# Reading a nanobody interface with CGG triplet repeat-binding protein 1

The starting design is a 123-residue nanobody (VHH), modelled with its CDRs and part of its framework against a largely helical face of Trichinella CGG triplet repeat-binding protein 1. The target sequence may represent one domain.

Target: MPKVKSKPSKKLIDLVNEYGSDILSTDNTVLFCKACGKTINHEKKYFVYQHLQTAKHKSATEKMKTEISDRTMHGIH

Starting nanobody: QVQLQESGGGLVQPGGSLRLSCAASGDFFSINDVGWYRQAPGHQRELVAVKYSGGDTDYTESVKGRFTISRDNARKMVYLQMNSLKPEDTAVYYCNALRRWRIGGLTEFYTYWGQGTQVTVSS

Predicted starting complex, target first:
Amino acid sequence: MPKVKSKPSKKLIDLVNEYGSDILSTDNTVLFCKACGKTINHEKKYFVYQHLQTAKHKSATEKMKTEISDRTMHGIH
Amino acid sequence: QVQLQESGGGLVQPGGSLRLSCAASGDFFSINDVGWYRQAPGHQRELVAVKYSGGDTDYTESVKGRFTISRDNARKMVYLQMNSLKPEDTAVYYCNALRRWRIGGLTEFYTYWGQGTQVTVSS
């Protein structure tokens, strides 16, 4: 019987919970950085630790923060 | 703000041991993850060890079983116990910390580095 889908990793859900669901997300196959708009290598947990320290990630979170603030101030929903 | 200062480096023979210390000043309680990096001449700075807020640890493959990271919150200290040292371990070692900060519903991470301490393993 062929497998319908790969079993999701508890590791991915734990990473999202640890570092914040406002920044990271998962579909149980990949780890996605919402700020950077790309997938993160999660083969080792410390790759996520290193990603969060990059200048690219810091710049992306600043842009995301500005977009959230604009939506809140203008009341657009 | 957090400031980090390493100590405990020095010259040691192959097979020897050293314990690196990293003293933190400022708001250490807000530090989520702590780590050690090293940089040898002509090489990129590389991760050595990290201790996460949940207590789990990771090590780069070349130091597993020889190095141990630990954290003492009461003393505001991070340690790296280095055993069975090899010439390849020769580098400047840097203490590193990741601070979680939440403002306006968005999580941000700030990175802090120490100044480094030299470890030399002479053949």
């Amino acid at each position: 019987m062929p497998k319908v889908k790969s079993k999701p990793s508890k590791k991915l859900i734990d990473l999202v919970n640890e570092y914040g669901s406002d920044i990271l997300s998962t579909d149980n196959t990949v780890l996605f950085c919402k700020a950077c708009g790309k997938t993160i290598n999660h083969e080792k947990k410390y790759f996520v630790y290193q990603h969060l320290q990059t200048a690219k990630h810091k710049s992306a979170t600043e842009k995301m923060k500005t977009e959230i603030s604009d939506r809140t101030m203008h009341g657009i929903h | 703000q957090v400031q980090l200062q390493e100590s405990g480096g020095g010259l040691v023979q192959p097979g020897g041991s050293l314990r690196l210390s990293c003293a933190a000043s400022g708001d250490f309680f807000s530090i989520n993850d702590v780590g050690w990096y090293r940089q040898a001449p002509g090489h990129q700075r590389e991760l050595v060890a990290v201790k996460y807020s949940g207590g789990d640890t990771d090590y780069t493959e070349s130091v597993k079983g020889r190095f141990t990271i630990s954290r003492d919150n009461a003393r505001k200290m991070v340690y790296l116990q280095m055993n069975s040292l090899k010439p390849e371990d020769t580098a400047v070692y840097y203490c590193n910390a990741l601070r979680r900060w939440r403002i306006g519903g968005l999580t941000e991470f700030y990175t802090y580095w120490g100044q480094g301490t030299q470890v030399t393993v002479s053949s």

Nothing here is measured: structures and outcomes alike come from computer prediction. Numbering is sequential along each chain.

The binder's Asp33, Tyr37, Val50 and Leu98 gather around target Tyr49, while its Leu47, Tyr52 and Asp58 meet target Tyr46. CDR3 extends across target Tyr19, Asp22, Gln53 and Lys65. Each variant is made from, and compared with, the best design so far, called the template.

## 1. Position 109

Q: What does p.Phe109Tyr do in CDR3?

A: Predicted binding is stronger. The binder's phenylalanine rests against target Tyr19 and Leu52. Tyrosine keeps both contacts, reaches Ile23 and hydrogen-bonds to the backbone of Tyr19. The added hydroxyl probably gives the ring a polar anchor at little cost to its fit. This variant becomes the template.

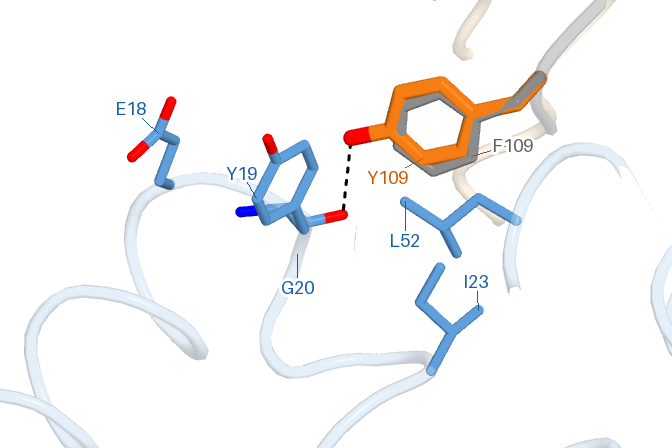
The p.Phe109Tyr replacement near target Tyr19, Ile23 and Leu52, with the old side chain gray, the new one orange and target residues blue. Here and below, any dashes link polar atoms that lie close in one sampled model; the text follows the consensus of the predictions, so the two can differ.

## 2. Positions 33, 34 and 105

Q: How does p.Asp33Asn + p.Val34Phe + p.Gly105Tyr fare?

A: Computed binding is about the same, so the template stays. In CDR1, Asp33 hydrogen-bonds to target Tyr19 but sits near the like-charged Glu18. Neutral asparagine bonds to both. Binder positions 34 and 105 only graze the target before and after, while Tyr109 loses target Ile23. Gains and losses may cancel.

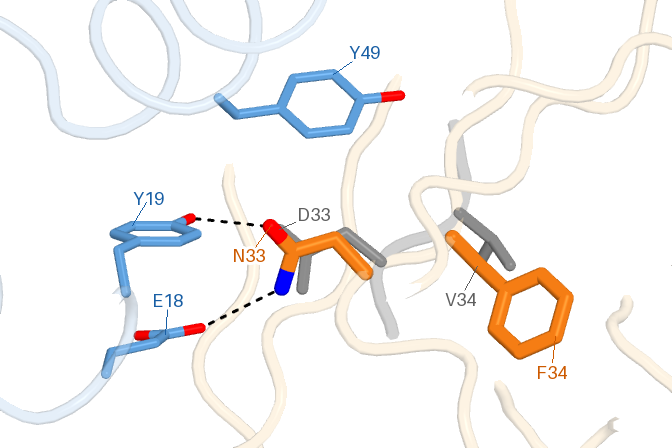
The p.Asp33Asn and p.Val34Phe replacements with target Glu18, Tyr19 and Tyr49.

## 3. Position 33

Q: What follows from p.Asp33Ser?

A: It is predicted to impair binding and is set aside. Serine removes the charge near target Glu18 and still touches Tyr49, but loses the hydrogen bond to Tyr19. Binder Leu98 also loses target Gln53, and new polar contacts elsewhere do not compensate. Aspartate and asparagine both reach Tyr19, so serine may simply be too short.

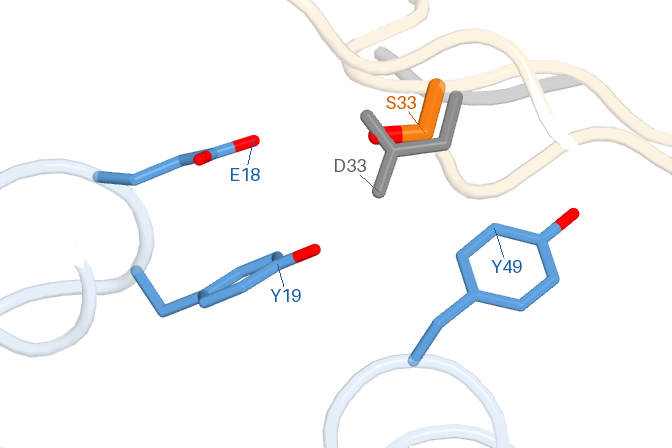
The p.Asp33Ser replacement with target Glu18, Tyr19 and Tyr49.

## 4. Positions 52, 98 and 100

Q: What is the effect of p.Tyr52Phe + p.Leu98Phe + p.Arg100Tyr?

A: Computed binding goes up. In CDR2, Phe52 gives up a hydrogen bond to the backbone of target Tyr46 but lies against Lys45, Tyr46 and Tyr49. In CDR3, Phe98 adds target Tyr19 to leucine's contacts with Tyr49, Leu52 and Gln53. Tyr100 settles against target Glu18 and Tyr19, which arginine only brushes, and hydrogen-bonds to Glu18.

Rings plausibly suit this tyrosine-rich surface, though no one replacement can be credited. All three enter the template.

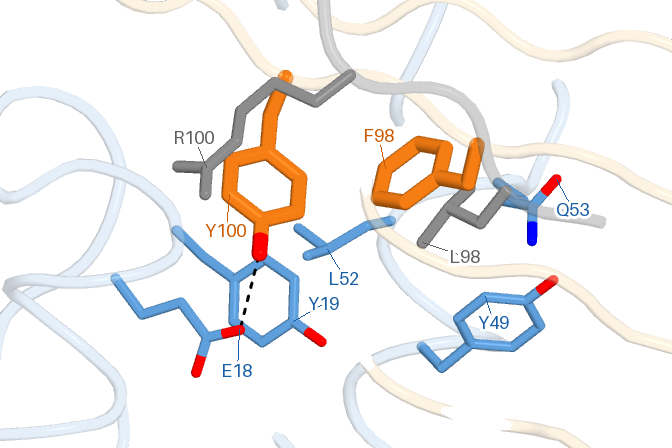
The p.Leu98Phe and p.Arg100Tyr replacements with target Glu18, Tyr19, Tyr49, Leu52 and Gln53.

## 5. Positions 58, 106 and 109

Q: What happens with p.Asp58Leu + p.Leu106Asp + p.Tyr109Asn?

A: Predicted binding is far weaker, and the model cannot place the binder reliably. In the template, which stays, Asp58 touches target Tyr46, Leu106 touches Asp22 and Ile68, and Tyr109 spans Ile23, Leu52, His57 and Thr61. Losing that ring or putting an acid beside target Asp22 could each be costly.

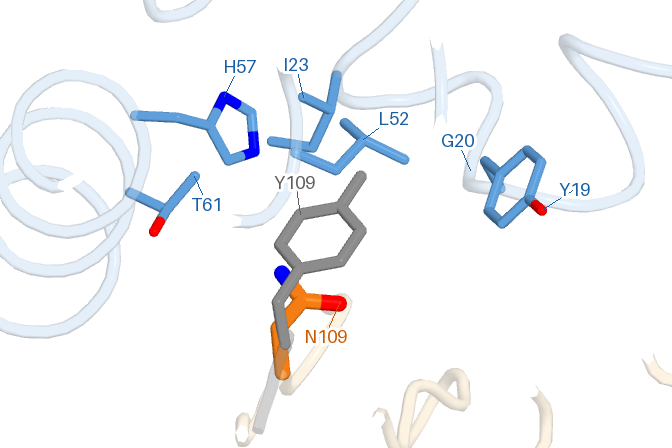
The p.Tyr109Asn replacement, laid onto the template's pose, with target Tyr19, Ile23, Leu52, His57 and Thr61.

## 6. Positions 96, 98 and 102

Q: How does CDR3 respond to p.Asn96Asp + p.Phe98Val + p.Arg102Pro?

A: The set is predicted to be very harmful and is dropped. No dependable complex emerges. The template's Asn96 hydrogen-bonds to target Tyr49 and Gln53, and aspartate lacks its donor group. Valine offers much less surface than Phe98. Arg102 makes little contact here, but proline could bend the loop. Any of these may contribute.

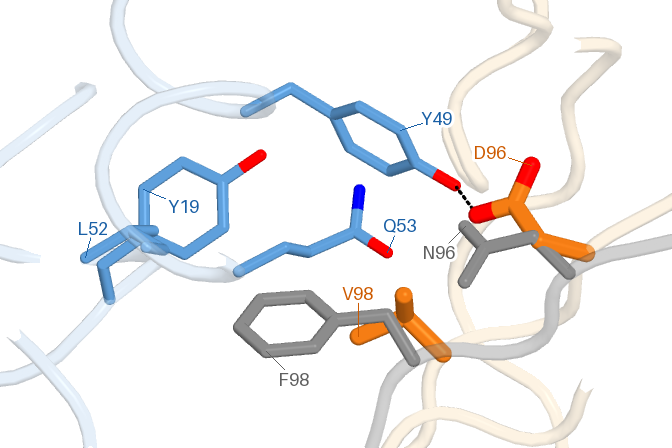
The p.Phe98Val and p.Asn96Asp replacements with target Tyr19, Tyr49, Leu52 and Gln53.

## 7. Position 108

Q: What does the charge reversal p.Glu108Arg do?

A: It is predicted to be harmless, with no gain, and the template is unchanged. The binder's salt bridge to target Lys65 gives way to a pair of nearby positive charges. The bridge apparently contributes little, perhaps because flexible side chains can turn toward water.

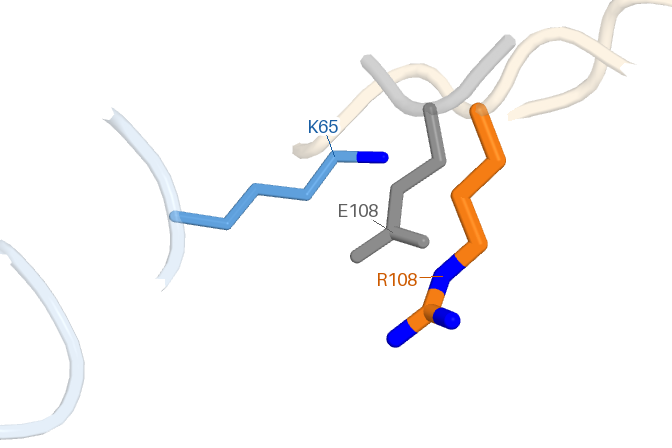
The p.Glu108Arg replacement with target Lys65.

## 8. Position 59

Q: What comes of p.Tyr59Gly in CDR2?

A: It is predicted to improve binding. Tyrosine only skims target Lys44 and Tyr46, and glycine only skims Tyr46, so local contacts do not explain the gain. Elsewhere, hydrogen bonds appear from the binder's Gly35 backbone to target Tyr49 and from its Ser53 to target Glu18. Glycine may let the binder settle differently. The template takes on this replacement.

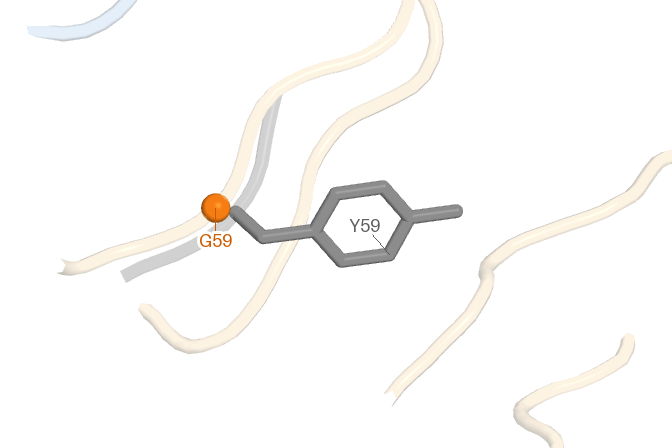
The p.Tyr59Gly replacement, with no target residue close enough to be drawn.

## 9. Positions 102, 106 and 109

Q: What is the result of p.Arg102Asp + p.Leu106Pro + p.Tyr109Asn?

A: Computed binding goes down sharply, and the template stands. Binder position 102 loses its current salt bridge to target Asp22, and position 106 no longer lies against Ile68. Both now make backbone hydrogen bonds with target Lys65. Asn109 leaves the tyrosine's site and bonds to target Lys58. Binder Gly35 and Tyr37 also lose target Tyr49, suggesting a rearranged interface whose new bonds are a poor exchange.

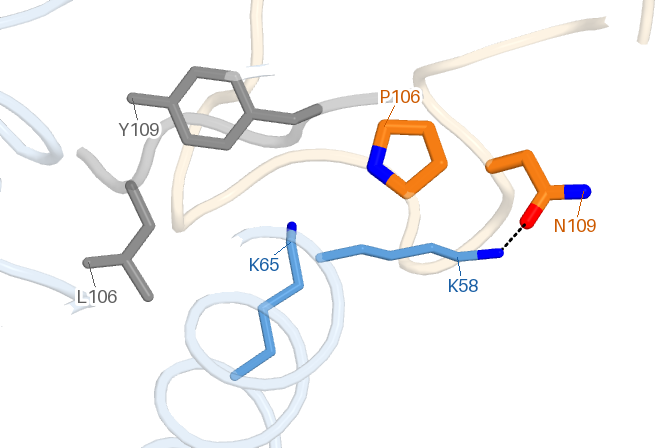
The p.Tyr109Asn and p.Leu106Pro replacements with target Lys58 and Lys65, the old binder laid onto the new pose.

## 10. Positions 53, 108 and 109

Q: Where does p.Ser53Phe + p.Glu108Tyr + p.Tyr109Leu lead?

A: Predicted binding is much weaker, so none is kept. Phe53 loses serine's bond to target Glu18 and finds no steady partner. Tyr108 touches target Lys65 without a salt bridge. Leu109 retains target Ile23 and Leu52 but loses His57, Thr61 and the Tyr19 backbone bond. Since position 108 tolerates arginine, the other two are likelier causes.

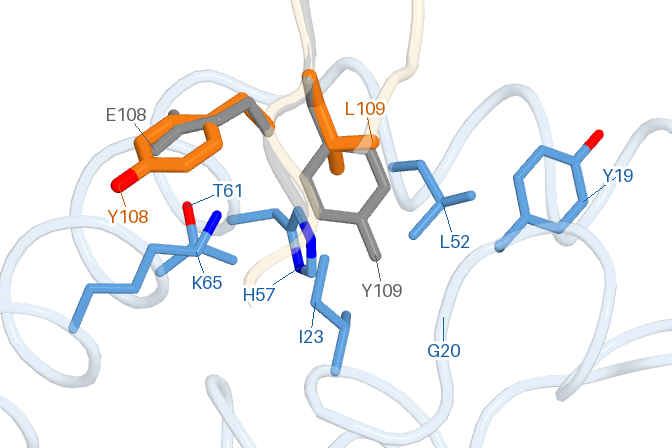
The p.Tyr109Leu and p.Glu108Tyr replacements with target Tyr19, Ile23, Leu52, His57, Thr61 and Lys65.

## 11. Position 53

Q: What does p.Ser53Thr change in CDR2?

A: Computed binding holds about level, and serine stays. Threonine loses the hydrogen bond to target Glu18, while binder Arg102 gains one to the backbone of target Asn17. The Glu18 bond thus seems dispensable, or at least replaceable.

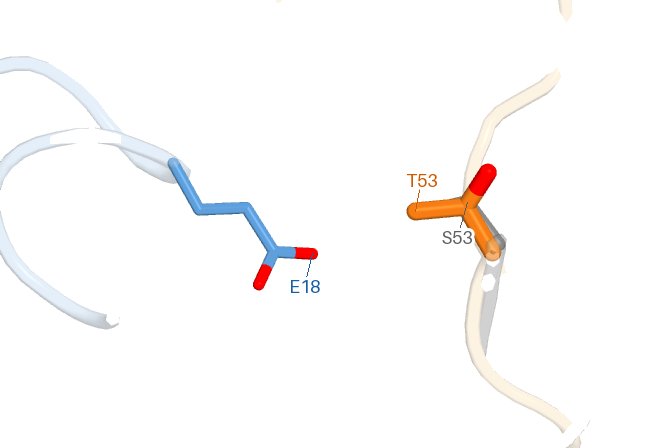
The p.Ser53Thr replacement with target Glu18.

## 12. Positions 29, 56 and 108

Q: How does p.Phe29Ser + p.Asp56Glu + p.Glu108Arg compare?

A: The set is predicted to be neutral and is not adopted. Binder position 29 has no steady target contact either way, and the longer Glu56 just reaches target Lys45. Arg108 touches target Lys65 but again forfeits the salt bridge, reinforcing the idea that this pairing is optional.

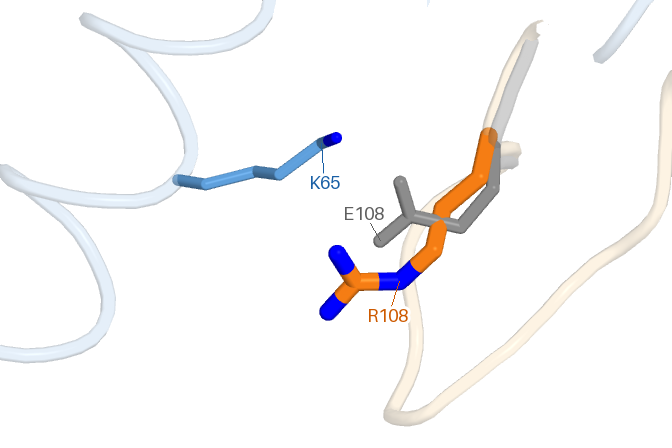
The p.Glu108Arg replacement with target Lys65.

## 13. Positions 33, 53 and 97

Q: What does p.Asp33Met + p.Ser53Lys + p.Ala97His bring?

A: It is predicted to impair binding severely, leaving the binder's placement uncertain and the template as it is. Methionine is ill suited to aspartate's hydrogen bond with target Tyr19. Lysine might have paired with target Glu18, but both it and histidine are bulkier than the residues they replace. Ala97 has only marginal contact with target Gln53, so histidine could instead disturb the base of CDR3. These effects cannot be separated.

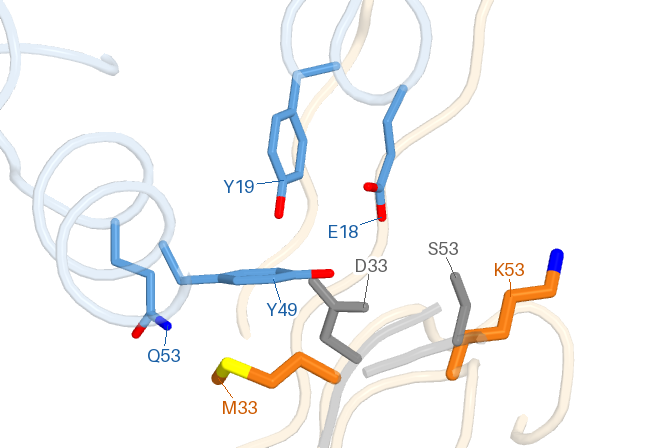
The p.Asp33Met and p.Ser53Lys replacements with target Glu18, Tyr19, Tyr49 and Gln53.

## 14. Position 52

Q: What is the outcome of p.Phe52Gln in CDR2?

A: Computed binding goes down steeply, with no trustworthy arrangement of the complex. Phe52, which is retained, lies against target Lys45, Tyr46 and Tyr49. Both tyrosine and phenylalanine support an interface here, so flexible, polar glutamine probably lacks the flat surface this patch favors.

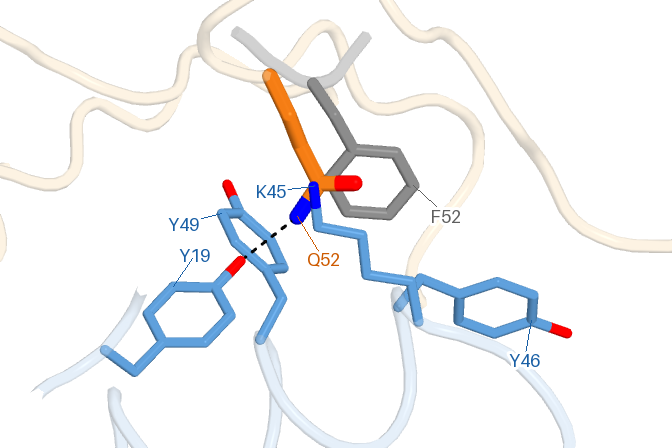
The p.Phe52Gln replacement with target Tyr19, Lys45, Tyr46 and Tyr49.

## 15. Position 98

Q: How does p.Phe98Asn play out in CDR3?

A: This replacement is predicted to be very harmful and is discarded. The model finds no convincing way to dock the variant. Phe98 fills the space among target Tyr19, Tyr49, Leu52 and Gln53. Leucine also serves here, so the likely need is hydrophobic bulk, which asparagine lacks.

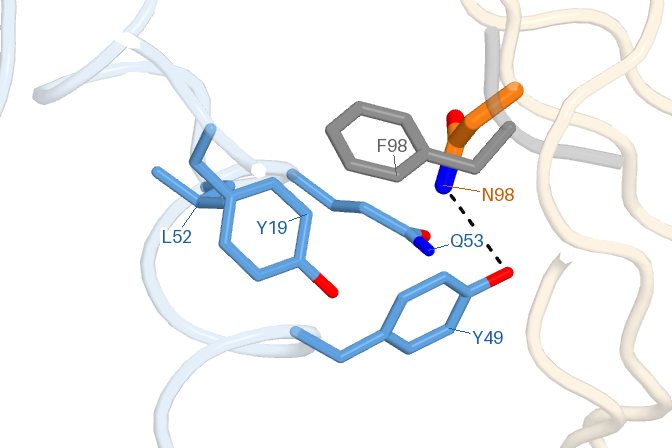
The p.Phe98Asn replacement with target Tyr19, Tyr49, Leu52 and Gln53.

## 16. Position 106

Q: What difference does p.Leu106Trp make in CDR3?

A: Predicted binding is essentially unchanged, and leucine remains. Tryptophan keeps the contact with target Lys65 and trades Ile68 for Asp22. The site appears to have room for a larger side chain without rewarding it.

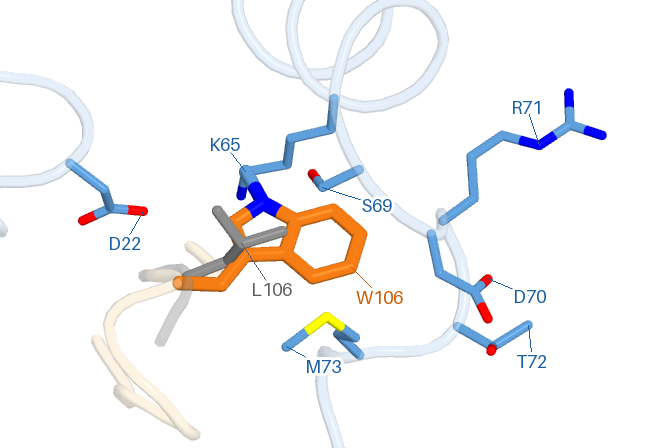
The p.Leu106Trp replacement with target Asp22, Lys65 and the stretch from Ser69 to Met73.

## The resulting design

The best design is variant 8, carrying p.Tyr52Phe + p.Tyr59Gly + p.Leu98Phe + p.Arg100Tyr + p.Phe109Tyr. Its predicted binding is far stronger than the starting design's, and its interface is modelled with confidence.

Final nanobody: QVQLQESGGGLVQPGGSLRLSCAASGDFFSINDVGWYRQAPGHQRELVAVKFSGGDTDGTESVKGRFTISRDNARKMVYLQMNSLKPEDTAVYYCNAFRYWRIGGLTEYYTYWGQGTQVTVSS

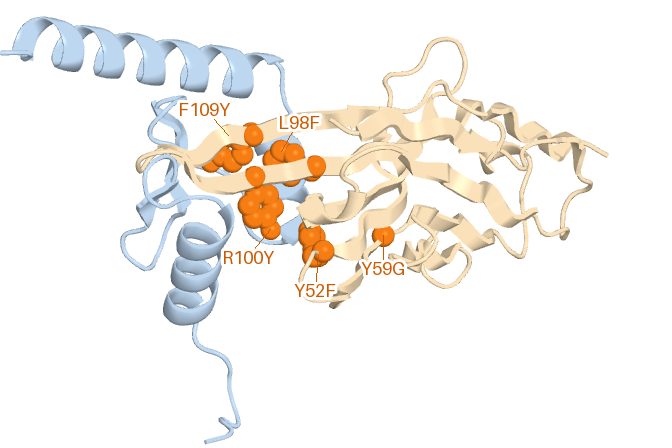
The whole final complex, with the target pale blue, the binder pale orange and the side chains that differ from the start as orange spheres.

## What the target wants from a binder

The predictions favor hydrophobic cover for target Tyr19, Tyr46, Tyr49 and Leu52. On the binder, that means an aromatic ring at 52, a large nonpolar residue at 98, and tyrosine at 109, whose hydroxyl can reach the target's backbone. Binder Tyr37, Leu47 and Val50 complete the cover around target Tyr49.

Around this core, they favor aspartate or perhaps asparagine at binder position 33, bonding to target Tyr19, and glycine at 59, probably for indirect reasons. Binder Asn96 and Tyr100 make plausible hydrogen bonds but are never tested alone. Threonine at 53, tryptophan at 106 and arginine at 108 are tolerated without predicted benefit.

The clearest replacements to avoid are glutamine at binder position 52, asparagine at 98 and serine at 33. Removing the ring at 109 or adding proline to CDR3 also looks risky, although that evidence comes only from combined replacements.